The target is a cadherin domain of human protocadherin Fat 4.

Target sequence: SLNSYSTSLMENLPVGSTVLVFNVTDADDGINSQLTYSIASGDSLGQFTVDKNGVLKVLKALDRESQSFYNLVVQVHDLPQIPASRFTSTAQVSIILLDVNDNPPTF

Starting nanobody (VHH), numbered sequentially along the chain: QVQLQESGGGLVQAGGSLRLSCAVSGSISKFLREDWYRQAPGKQRELVASLDIDGHAAYADSVKGRFTITRDNAKNTVYLQMNSLKPEDTAVYYCHAEGNIGLYSPDEAHYWGQGTQVTVSS

Computed backbone of the complex, before any changes:
Amino acid sequence: SLNSYSTSLMENLPVGSTVLVFNVTDADDGINSQLTYSIASGDSLGQFTVDKNGVLKVLKALDRESQSFYNLVVQVHDLPQIPASRFTSTAQVSIILLDVNDNPPTF
Amino acid sequence: QVQLQESGGGLVQAGGSLRLSCAVSGSISKFLREDWYRQAPGKQRELVASLDIDGHAAYADSVKGRFTITRDNAKNTVYLQMNSLKPEDTAVYYCHAEGNIGLYSPDEAHYWGQGTQVTVSS
């Protein structure tokens, strides 16, 4: 099962930076060999990604003036080899971008 | 149980320097981010410097070029070197760490120290 989270990031966090790591203790049947992660909603511009190890990362440069808040829904699916056990768990991740203001006006 | 303890605050004249330390103790040895916040009287708490798990540091514009955040993994301590201090840097400085967010224990993801006073005078 997954819960909700909140984190604050400076908006100039580089692409590829770690936002958080999902610590999934899926030991219900002890035979799961792989988990699959997806961002189901909350990121219409595709600013984030979750890798195969459950690491949520910045995929595109963040811009607080474009969007200062994200409420991501992340799904975790197990792929059990025994038919008796299959489930999907969800987490809500609230991301607040904090102002660094390193974009001076251009002419 | 994770505990953060700040030290190194005090009174300093404008133009001076201080180094704040945040000693980390407890069962968690790795954090997603370790940060310094500050809160001046009558103002909202603001993030001043952040050091992520990948070693990337970021700073608020008001301190960029004057403050440096570093980590000594052997001592499990985070430092904030503050140079060229100004009276507007006067605030209580708080150490903050964000743990790996456990799917079952979200309340234990954010750890705060008690704060250390920094006062910059002429």
């Amino acid at each position: 099962s997954l819960n909700s989270y909140s984190t604050s990031l400076m908006e100039n966090l580089p692409v590829g930076s770690t936002v958080l790591v999902f610590n999934v203790t899926d030991a219900d049947d002890g035979i799961n060999s792989q988990l699959t992660y997806s961002i189901a909603s909350g990121d219409s511009l595709g600013q984030f990604t979750v890798d195969k190890n459950g690491v949520l990362k910045v995929l595109k440069a963040l811009d607080r003036e474009s969007q200062s808040f994200y409420n991501l829904v992340v799904q975790v699916h197990d792929l059990p080899q025994i038919p008796a056990s299959r489930f999907t768990s969800t987490a809500q991740v609230s991301i607040i971008l904090l102002d660094v203001n390193d974009n001076p006006p251009t002419f | 149980q994770v505990q953060l303890q700040e030290s190194g605050g005090g009174l300093v004249q404008a133009g001076g320097s201080l180094r704040l330390s945040c000693a980390v103790s407890g069962s968690i040895s790795k954090f997603l981010r370790e940060d310094w916040y500050r809160q001046a009287p009558g103002k909202q708490r603001e993030l001043v410097a952040s050091l992520d798990i990948d070693g990337h540091a970021a700073y608020a514009d008001s301190v960029k070029g004057r403050f440096t955040i570093t980590r000594d993994n052997a001592k499990n301590t985070v430092y904030l070197q503050m140079n060229s201090l100004k009276p507007e840097d006067t605030a209580v400085y708080y150490c903050h760490a964000e743990g790996n967010i456990g799917l079952y224990s979200p309340d234990e993801a954010h750890y705060w120290g008690q704060g250390t006073q920094v006062t910059v005078s002429s």

All structures and binding effects here are computed rather than measured, so they may not hold in an experiment.

## Step 1: Asp52Glu

Asp52, in the binder's CDR2 loop, only grazes the target's Leu13 and Ser17. Asp52Glu keeps the negative charge and lengthens the side chain by one carbon. The variant is predicted to bind worse, so the starting design remains the current lead. It cannot be placed reliably on the target, but one possibility is that the longer side chain pushes its charge against the nonpolar Leu13.

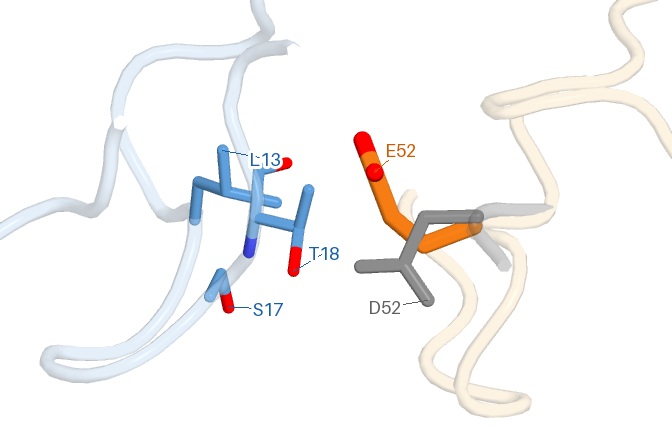
Asp52Glu is overlaid on the earlier design's pose, with the old side chain in gray, the new one in orange and target residues Leu13, Ser17 and Thr18 in blue. These views use one predicted model apiece and draw its polar contacts as dashes; a bond that most other predictions lack is treated as absent in the text.

## Step 2: Asp52Met

Asp52Met replaces the same aspartate, beside target Leu13 and Ser17, with a flexible, uncharged side chain. This design is predicted to bind better and becomes the current lead. Met52 packs against Leu13, and binder Asp54 settles against target Ser17 and Thr18. Binder Arg33 gives up its contacts with target Leu9, Thr18 and Val19 and hydrogen-bonds to the Ser8 backbone. A leucine surface probably suits methionine better than a carboxylate, which is costly to take out of water.

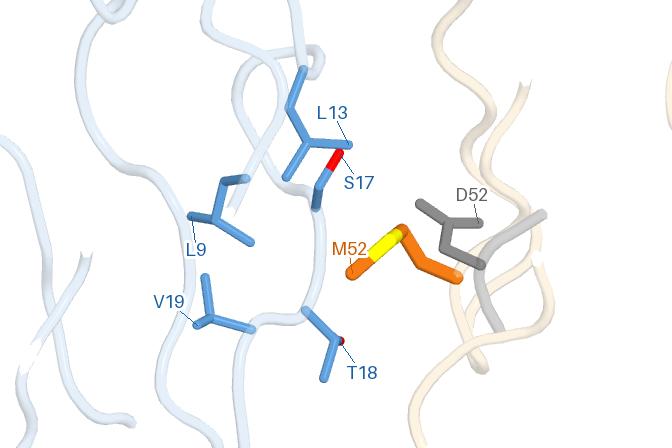
Asp52Met is shown with target Leu9, Leu13, Ser17, Thr18 and Val19.

## Step 3: Ala58His and Tyr59Glu

Further along CDR2, Ala58 rests against target Met10, Asn12 and Leu13, and the backbone of Tyr59 hydrogen-bonds to Asn12. Ala58His adds a ring, while Tyr59Glu exchanges a ring for a charge. The pair is predicted to bind far worse and is dropped. No dependable pose emerges. Histidine may be too large for a space that fits a methyl group, though the glutamate could also be responsible.

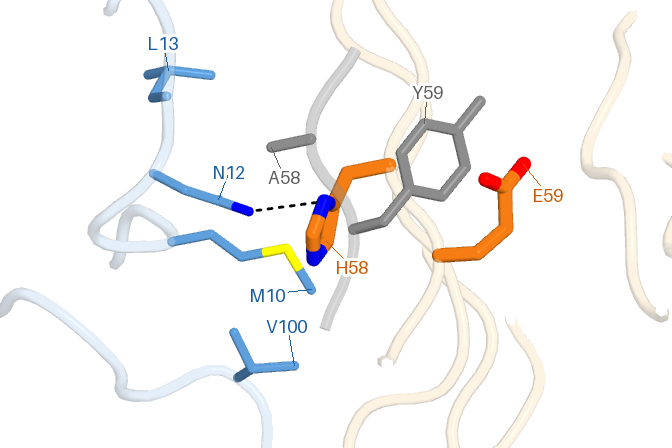
Ala58His and Tyr59Glu appear with target Met10, Asn12, Leu13 and Val100.

## Step 4: Asn100Ser and Leu103Phe

In CDR3, Asn100Ser shortens a residue that brushes target Val21. Leu103Phe enlarges one that packs against target Phe22, Val24, Val76 and Ala91, with backbone hydrogen bonds to Asn3 and Tyr5. Predicted binding is better, and both mutations are kept.

Ser100 lies loosely by target Val21 and Asn23. Phe103 no longer meets target Val24, but reaches Tyr37, Val74, Gln75, Ser89 and Thr90, and its backbone pairs with that of Asn23. The ring plausibly fills this largely nonpolar patch more fully, although its share of the gain cannot be separated from the serine's.

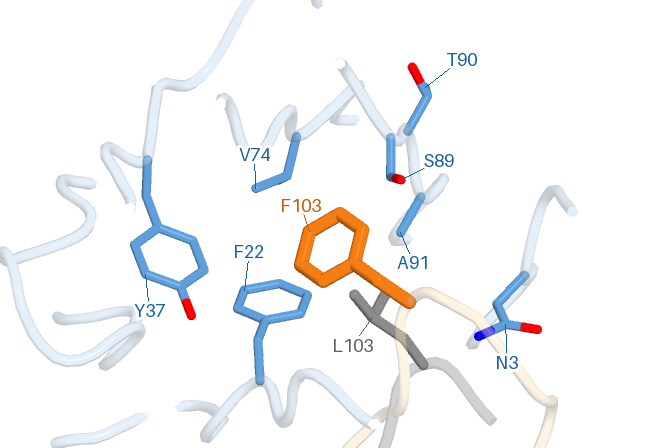
Leu103Phe is drawn among target Asn3, Phe22, Tyr37, Val74, Ser89, Thr90 and Ala91.

## Step 5: Met52Ser, Asp54Gln and Ile101Tyr

Met52Ser shrinks the side chain on target Leu13, and Asp54Gln alters the one hydrogen-bonded to target Thr18. Ile101Tyr enlarges a CDR3 residue that sits against target Tyr5, Leu20 and Phe22 and pairs with the backbone of Val21 and Asn23. The combination is predicted to bind far worse, and the current lead stands. Without a trustworthy pose, the cause is open: lost CDR2 contacts and crowding by the tyrosine are both plausible.

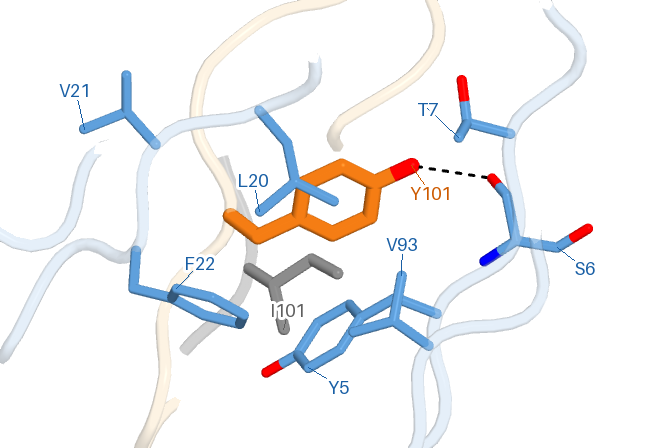
Ile101Tyr is shown with target residues including Tyr5, Leu20, Val21 and Phe22.

## Step 6: Leu32Ile, Ile101Val and Gly102Ser

Leu32Ile reshapes a CDR1 residue that has no lasting contact in the current lead. Ile101Val trims the side chain facing target Tyr5, Leu20 and Phe22, and Gly102Ser changes a residue whose backbone bonds to target Asn3. The result is predicted to bind better and takes over as the current lead.

Ile32 now packs against target Leu20 and Val21, Val101 keeps the isoleucine's contacts, and the Ser102 backbone bonds to target Tyr5 as well as Asn3. Added nonpolar packing and a less floppy loop could both help, but no mutation is tested alone.

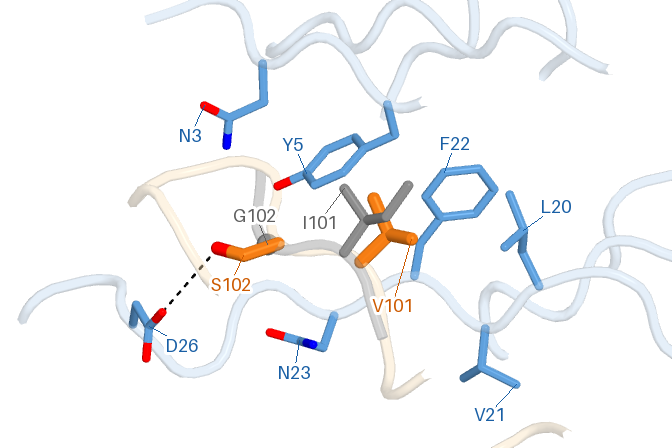
Ile101Val and Gly102Ser appear with target residues including Asn3, Tyr5, Leu20 and Phe22.

## Step 7: Asp54Val

Binder Asp54 hydrogen-bonds to both the backbone and the side chain of target Thr18. Asp54Val puts a nonpolar group of similar size there. Binding is predicted to be far worse, so the aspartate stays. Valine finds no stable contact, binder His56 slips off target Ser17, and binder Ala58 leaves target Asn12 and Leu13. The lost hydrogen bonds probably help hold this whole stretch of CDR2 in place.

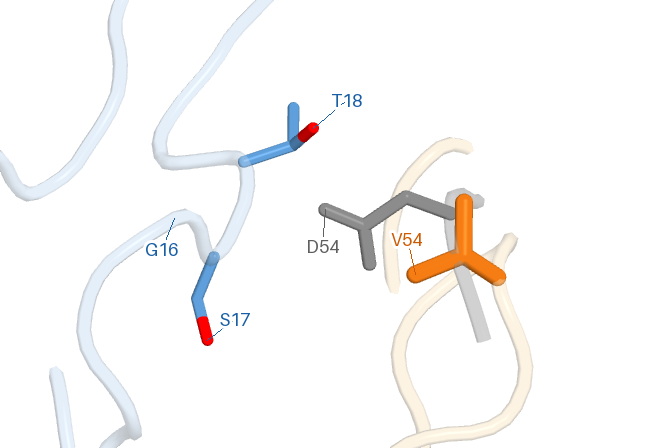
Asp54Val is shown beside target Gly16, Ser17 and Thr18.

## Step 8: Met52Val and Asp54Asn

Met52Val shortens the nonpolar side chain on target Leu13, and Asp54Asn turns the acid bonded to target Thr18 into a neutral amide. The variant is predicted to bind about as well as the current lead and is not adopted. Val52 packs against target Ser17, while Asn54 bonds to the backbone of target Gly16. Binder His56 gains contacts with both, and CDR3 loses some of its own. Together with step 7, this suggests that position 54 needs hydrogen bonding more than charge.

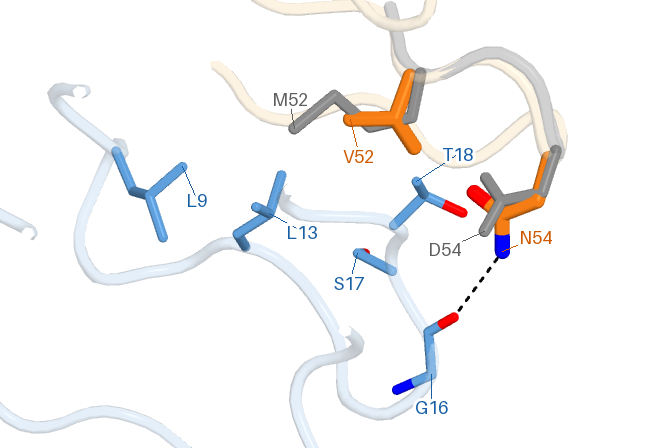
Met52Val and Asp54Asn are drawn with target Leu9, Leu13, Gly16, Ser17 and Thr18.

## Step 9: Val101Ile and Phe103Leu

Val101Ile and Phe103Leu restore two original CDR3 residues. The valine touches target Tyr5, Leu20 and Phe22, and the phenylalanine covers the broad target patch around Tyr37 and Val76. Predicted binding is essentially unchanged, and the current lead keeps Val101 and Phe103. Ile101 makes the same contacts as valine, whereas Leu103 packs only against target Phe22, Val24 and Val76. The ring's wider footprint may therefore matter less than it appears to, unless the two mutations offset each other.

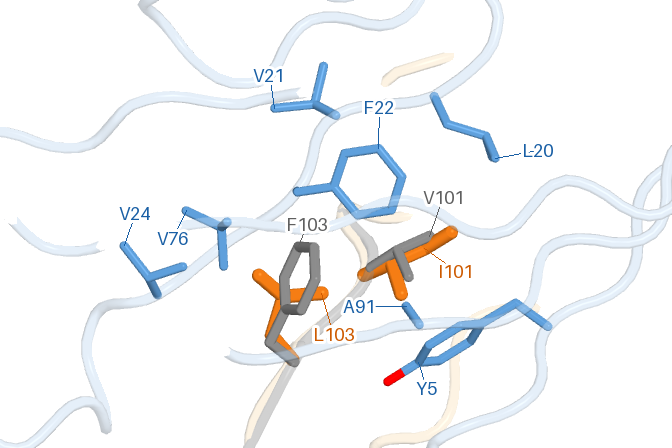
Phe103Leu and Val101Ile appear with target residues including Tyr5, Leu20, Phe22, Val24 and Val76.

## Step 10: Ser100Asp

Binder Ser100 now lies against target Val21 and Asn23 and hydrogen-bonds to the latter. Ser100Asp introduces a negative charge. The design is predicted to bind about the same, and serine is retained. Aspartate touches the same neighbors without the hydrogen bond, and framework Asp61 loses contact with target Asn101. Neither interaction seems decisive.

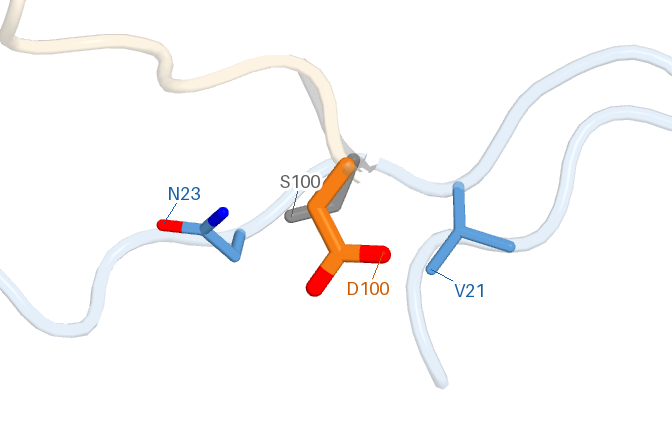
Ser100Asp is shown next to target Val21 and Asn23.

## Step 11: Ala58Ser

Ala58Ser adds a hydroxyl to the small CDR2 side chain nestled against target Met10, Asn12 and Leu13. This variant is predicted to bind worse and is set aside. Ser58 keeps only the Met10 contact. A hydroxyl is probably poorly accommodated between methionine and leucine, where it would shed water without finding a good partner.

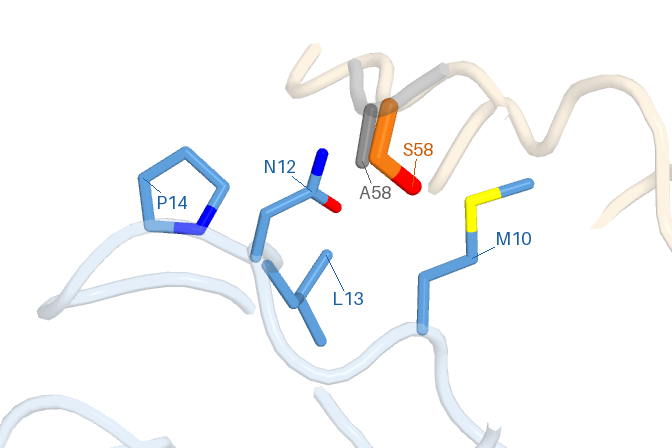
Ala58Ser is drawn with target Met10, Asn12, Leu13 and Pro14.

## Step 12: Met52Tyr

Met52Tyr places a rigid aromatic ring where the binder's methionine leans on target Leu13. The prediction is for far worse binding, and Met52 stays. Tyrosine still reaches Leu13, but binder Asp54 loses its bond to the target's Thr18 side chain. Binder His56 and Ala58 also stop packing against target Ser17 and Asn12, respectively. The ring likely keeps its own contact at the cost of displacing its neighbors.

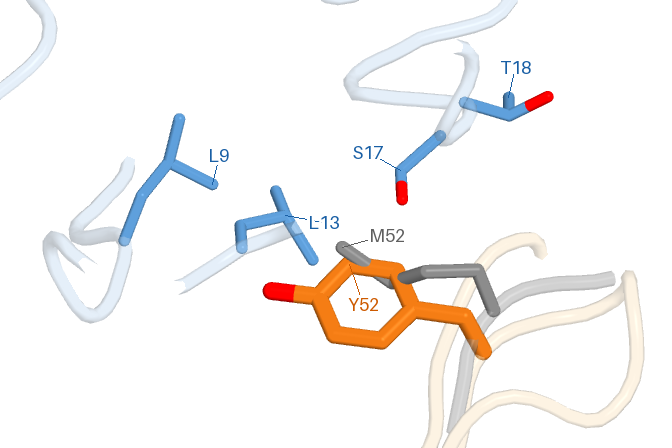
Met52Tyr appears with target Leu9, Leu13, Ser17 and Thr18.

## Step 13: Ala57Thr and Ala109Asn

Ala57Thr in CDR2 and Ala109Asn in CDR3 put polar groups at the rim of the interface, where the alanines just skim target Pro14 and Tyr5, respectively. The pair is predicted to bind better, and both mutations join the current lead. The new side chains touch the target as lightly as the old, while binder Ala58 and Phe103 lose some contacts. The contacts do not explain this gain.

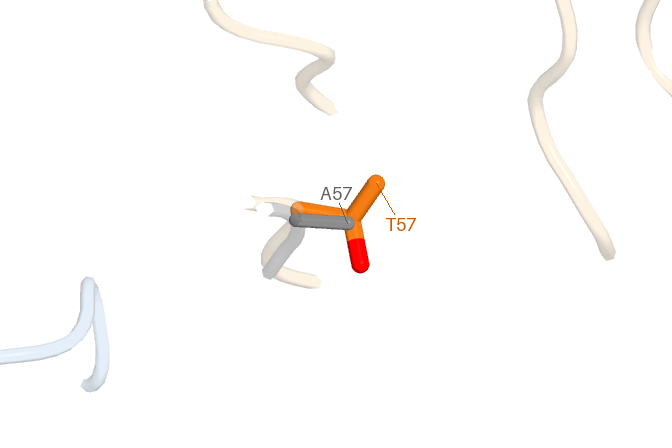
Ala57Thr is shown alone, with no target residue close enough to draw.

## Step 14: Ala58Val, Ser100Lys and Asn109Ser

Ala58Val adds bulk against target Met10 and Leu13. Ser100Lys puts a long, positive side chain where serine meets target Val21, and Asn109Ser shortens a residue at the fringe of target Tyr5. Together they are predicted to make binding worse, and none is carried forward. Val58 additionally touches target Asn12, and Lys100 reaches target Asn23, so more contact need not mean a better fit. Crowding at 58 would agree with step 3, but either of the other mutations could contribute.

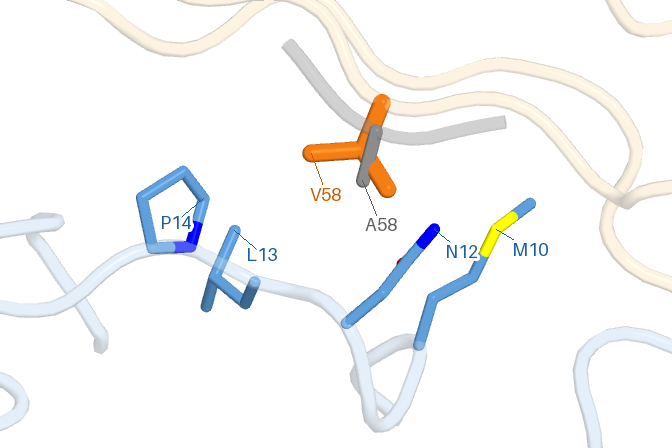
Ala58Val is shown with target Met10, Asn12, Leu13 and Pro14.

## Step 15: Asp54Asn, Glu98Arg and Phe103Val

Asp54Asn neutralizes the partner of target Thr18, and Glu98Arg reverses the charge of a CDR3 residue hydrogen-bonded to target Thr7. Phe103Val shrinks the side chain covering target Phe22, Tyr37 and their neighbors. This design is predicted to bind far worse and is discarded. Its position on the target is too uncertain to read contacts from. Since Asn54 is tolerated in step 8, the likelier causes are the loss of a hydrogen-bond acceptor at 98 or too small a residue at 103.

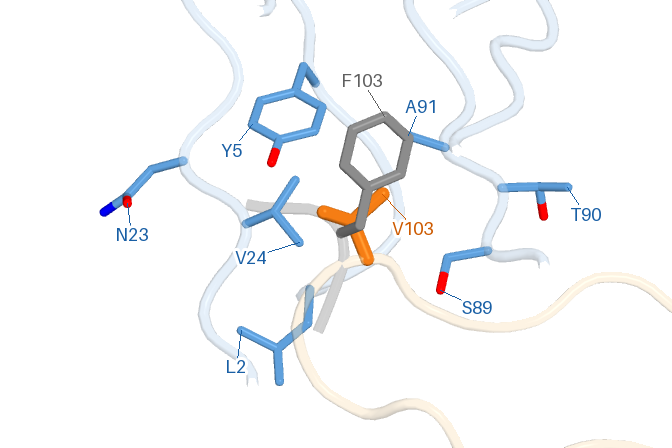
Phe103Val is drawn with target residues including Tyr5, Asn23, Val24, Ser89 and Ala91.

## Step 16: Glu98Tyr and Phe103Leu

Glu98Tyr replaces the carboxylate bonded to target Thr7 with an aromatic ring, and Phe103Leu reduces the side chain on the target patch around Phe22 and Val76. Predicted binding is far worse, leaving the current lead in place. Tyr98 lies against target Leu20 instead of bonding to Thr7, and binder His110 loses its bond to the target's Ser6 backbone. Leu103 packs only against Phe22 and Val76. Leucine is tolerated in step 9, so the loss of Glu98 is the more probable cause.

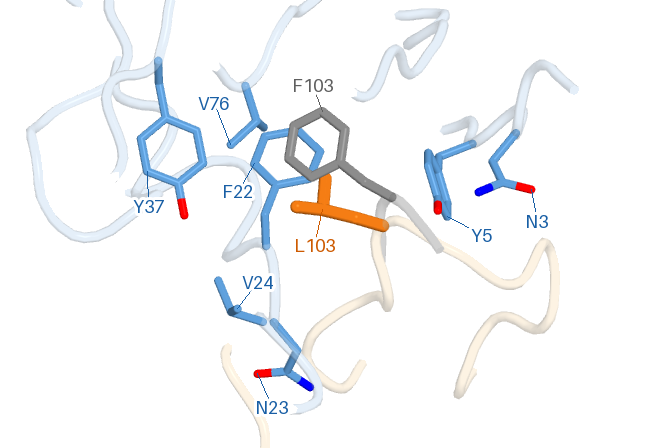
Phe103Leu appears with target residues including Asn3, Phe22, Tyr37 and Val76.

## Step 17: His56Asn and Gly99Ser

His56Asn changes a CDR2 residue that packs against target Pro14 and Ser17 and hydrogen-bonds to the serine. Gly99Ser changes a CDR3 residue with no consistent target contact. The variant is predicted to bind much like the current lead, which is kept. Asn56 preserves the Pro14 contact and the Ser17 bond, and Ser99 finds no regular partner. An amide can apparently do the histidine's polar job.

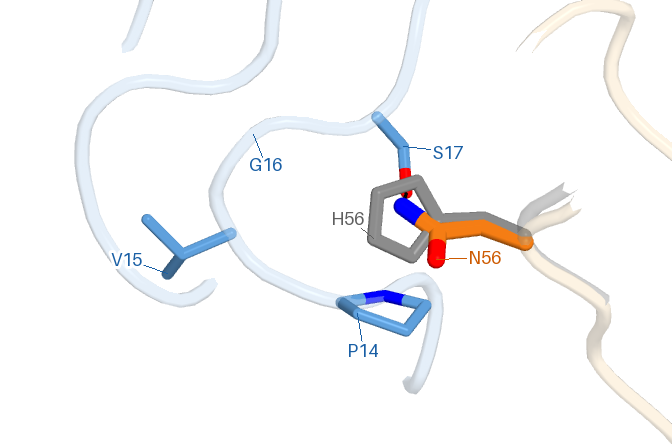
His56Asn is shown with target Pro14, Val15, Gly16 and Ser17.

## Step 18: His56Asn

His56Asn is now made alone, again replacing the ring beside target Pro14 and Ser17. Binding is predicted to be neither better nor worse, and histidine stays. Asn56 makes the same contacts as in step 17, and the backbone of binder Ser105 gains a bond to target Tyr5. The ring seems dispensable, and Gly99Ser is unlikely to be masking an effect in the previous step.

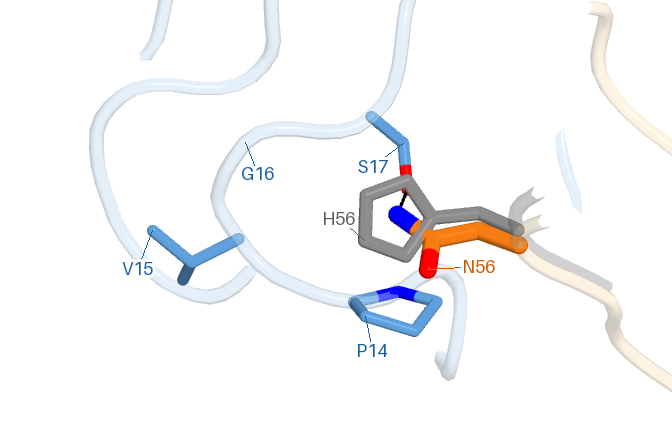
The single mutation His56Asn is drawn beside target Pro14, Val15, Gly16 and Ser17.

## What the predictions favor

The best design comes from step 13. It carries Leu32Ile, Asp52Met, Ala57Thr, Asn100Ser, Ile101Val, Gly102Ser, Leu103Phe and Ala109Asn. It is predicted to bind far better than the starting nanobody, with a confidently modelled interface.

Final sequence: QVQLQESGGGLVQAGGSLRLSCAVSGSISKFIREDWYRQAPGKQRELVASLMIDGHTAYADSVKGRFTITRDNAKNTVYLQMNSLKPEDTAVYYCHAEGSVSFYSPDENHYWGQGTQVTVSS

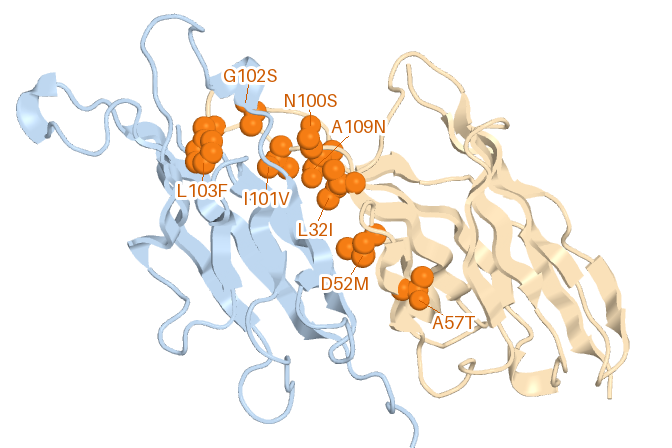
The final complex shows the target in pale blue and the binder in pale orange, with side chains that differ from the start as orange spheres.

In CDR2, the predictions favor a medium-sized nonpolar side chain at 52, near target Leu13, and alanine at 58, against target Met10 and Leu13. They favor hydrogen-bonding residues at 54 and 56, facing target Gly16 to Thr18. Asparagine serves at 56, and also at 54 when paired with Val52.

In CDR3, they favor glutamate at 98 for target Thr7, and valine or isoleucine at 101 against target Tyr5, Leu20 and Phe22. Position 103 takes phenylalanine or leucine on the target patch around Phe22 and Val76. The loop's backbone adds hydrogen bonds to target Asn3, Tyr5, Val21 and Asn23. Outside these loops, binder Ile32 covers target Leu20 and Val21, while binder Arg33, Leu47 and Asp61 make contacts whose importance is untested.

The predictions disfavor an acid or a bulky ring at binder position 52, a nonpolar residue at 54 and a hydroxyl at 58. Less certainly, because the evidence comes from combined mutations, they also argue against enlarging Ala58, replacing Glu98, or placing tyrosine at 101 or valine at 103.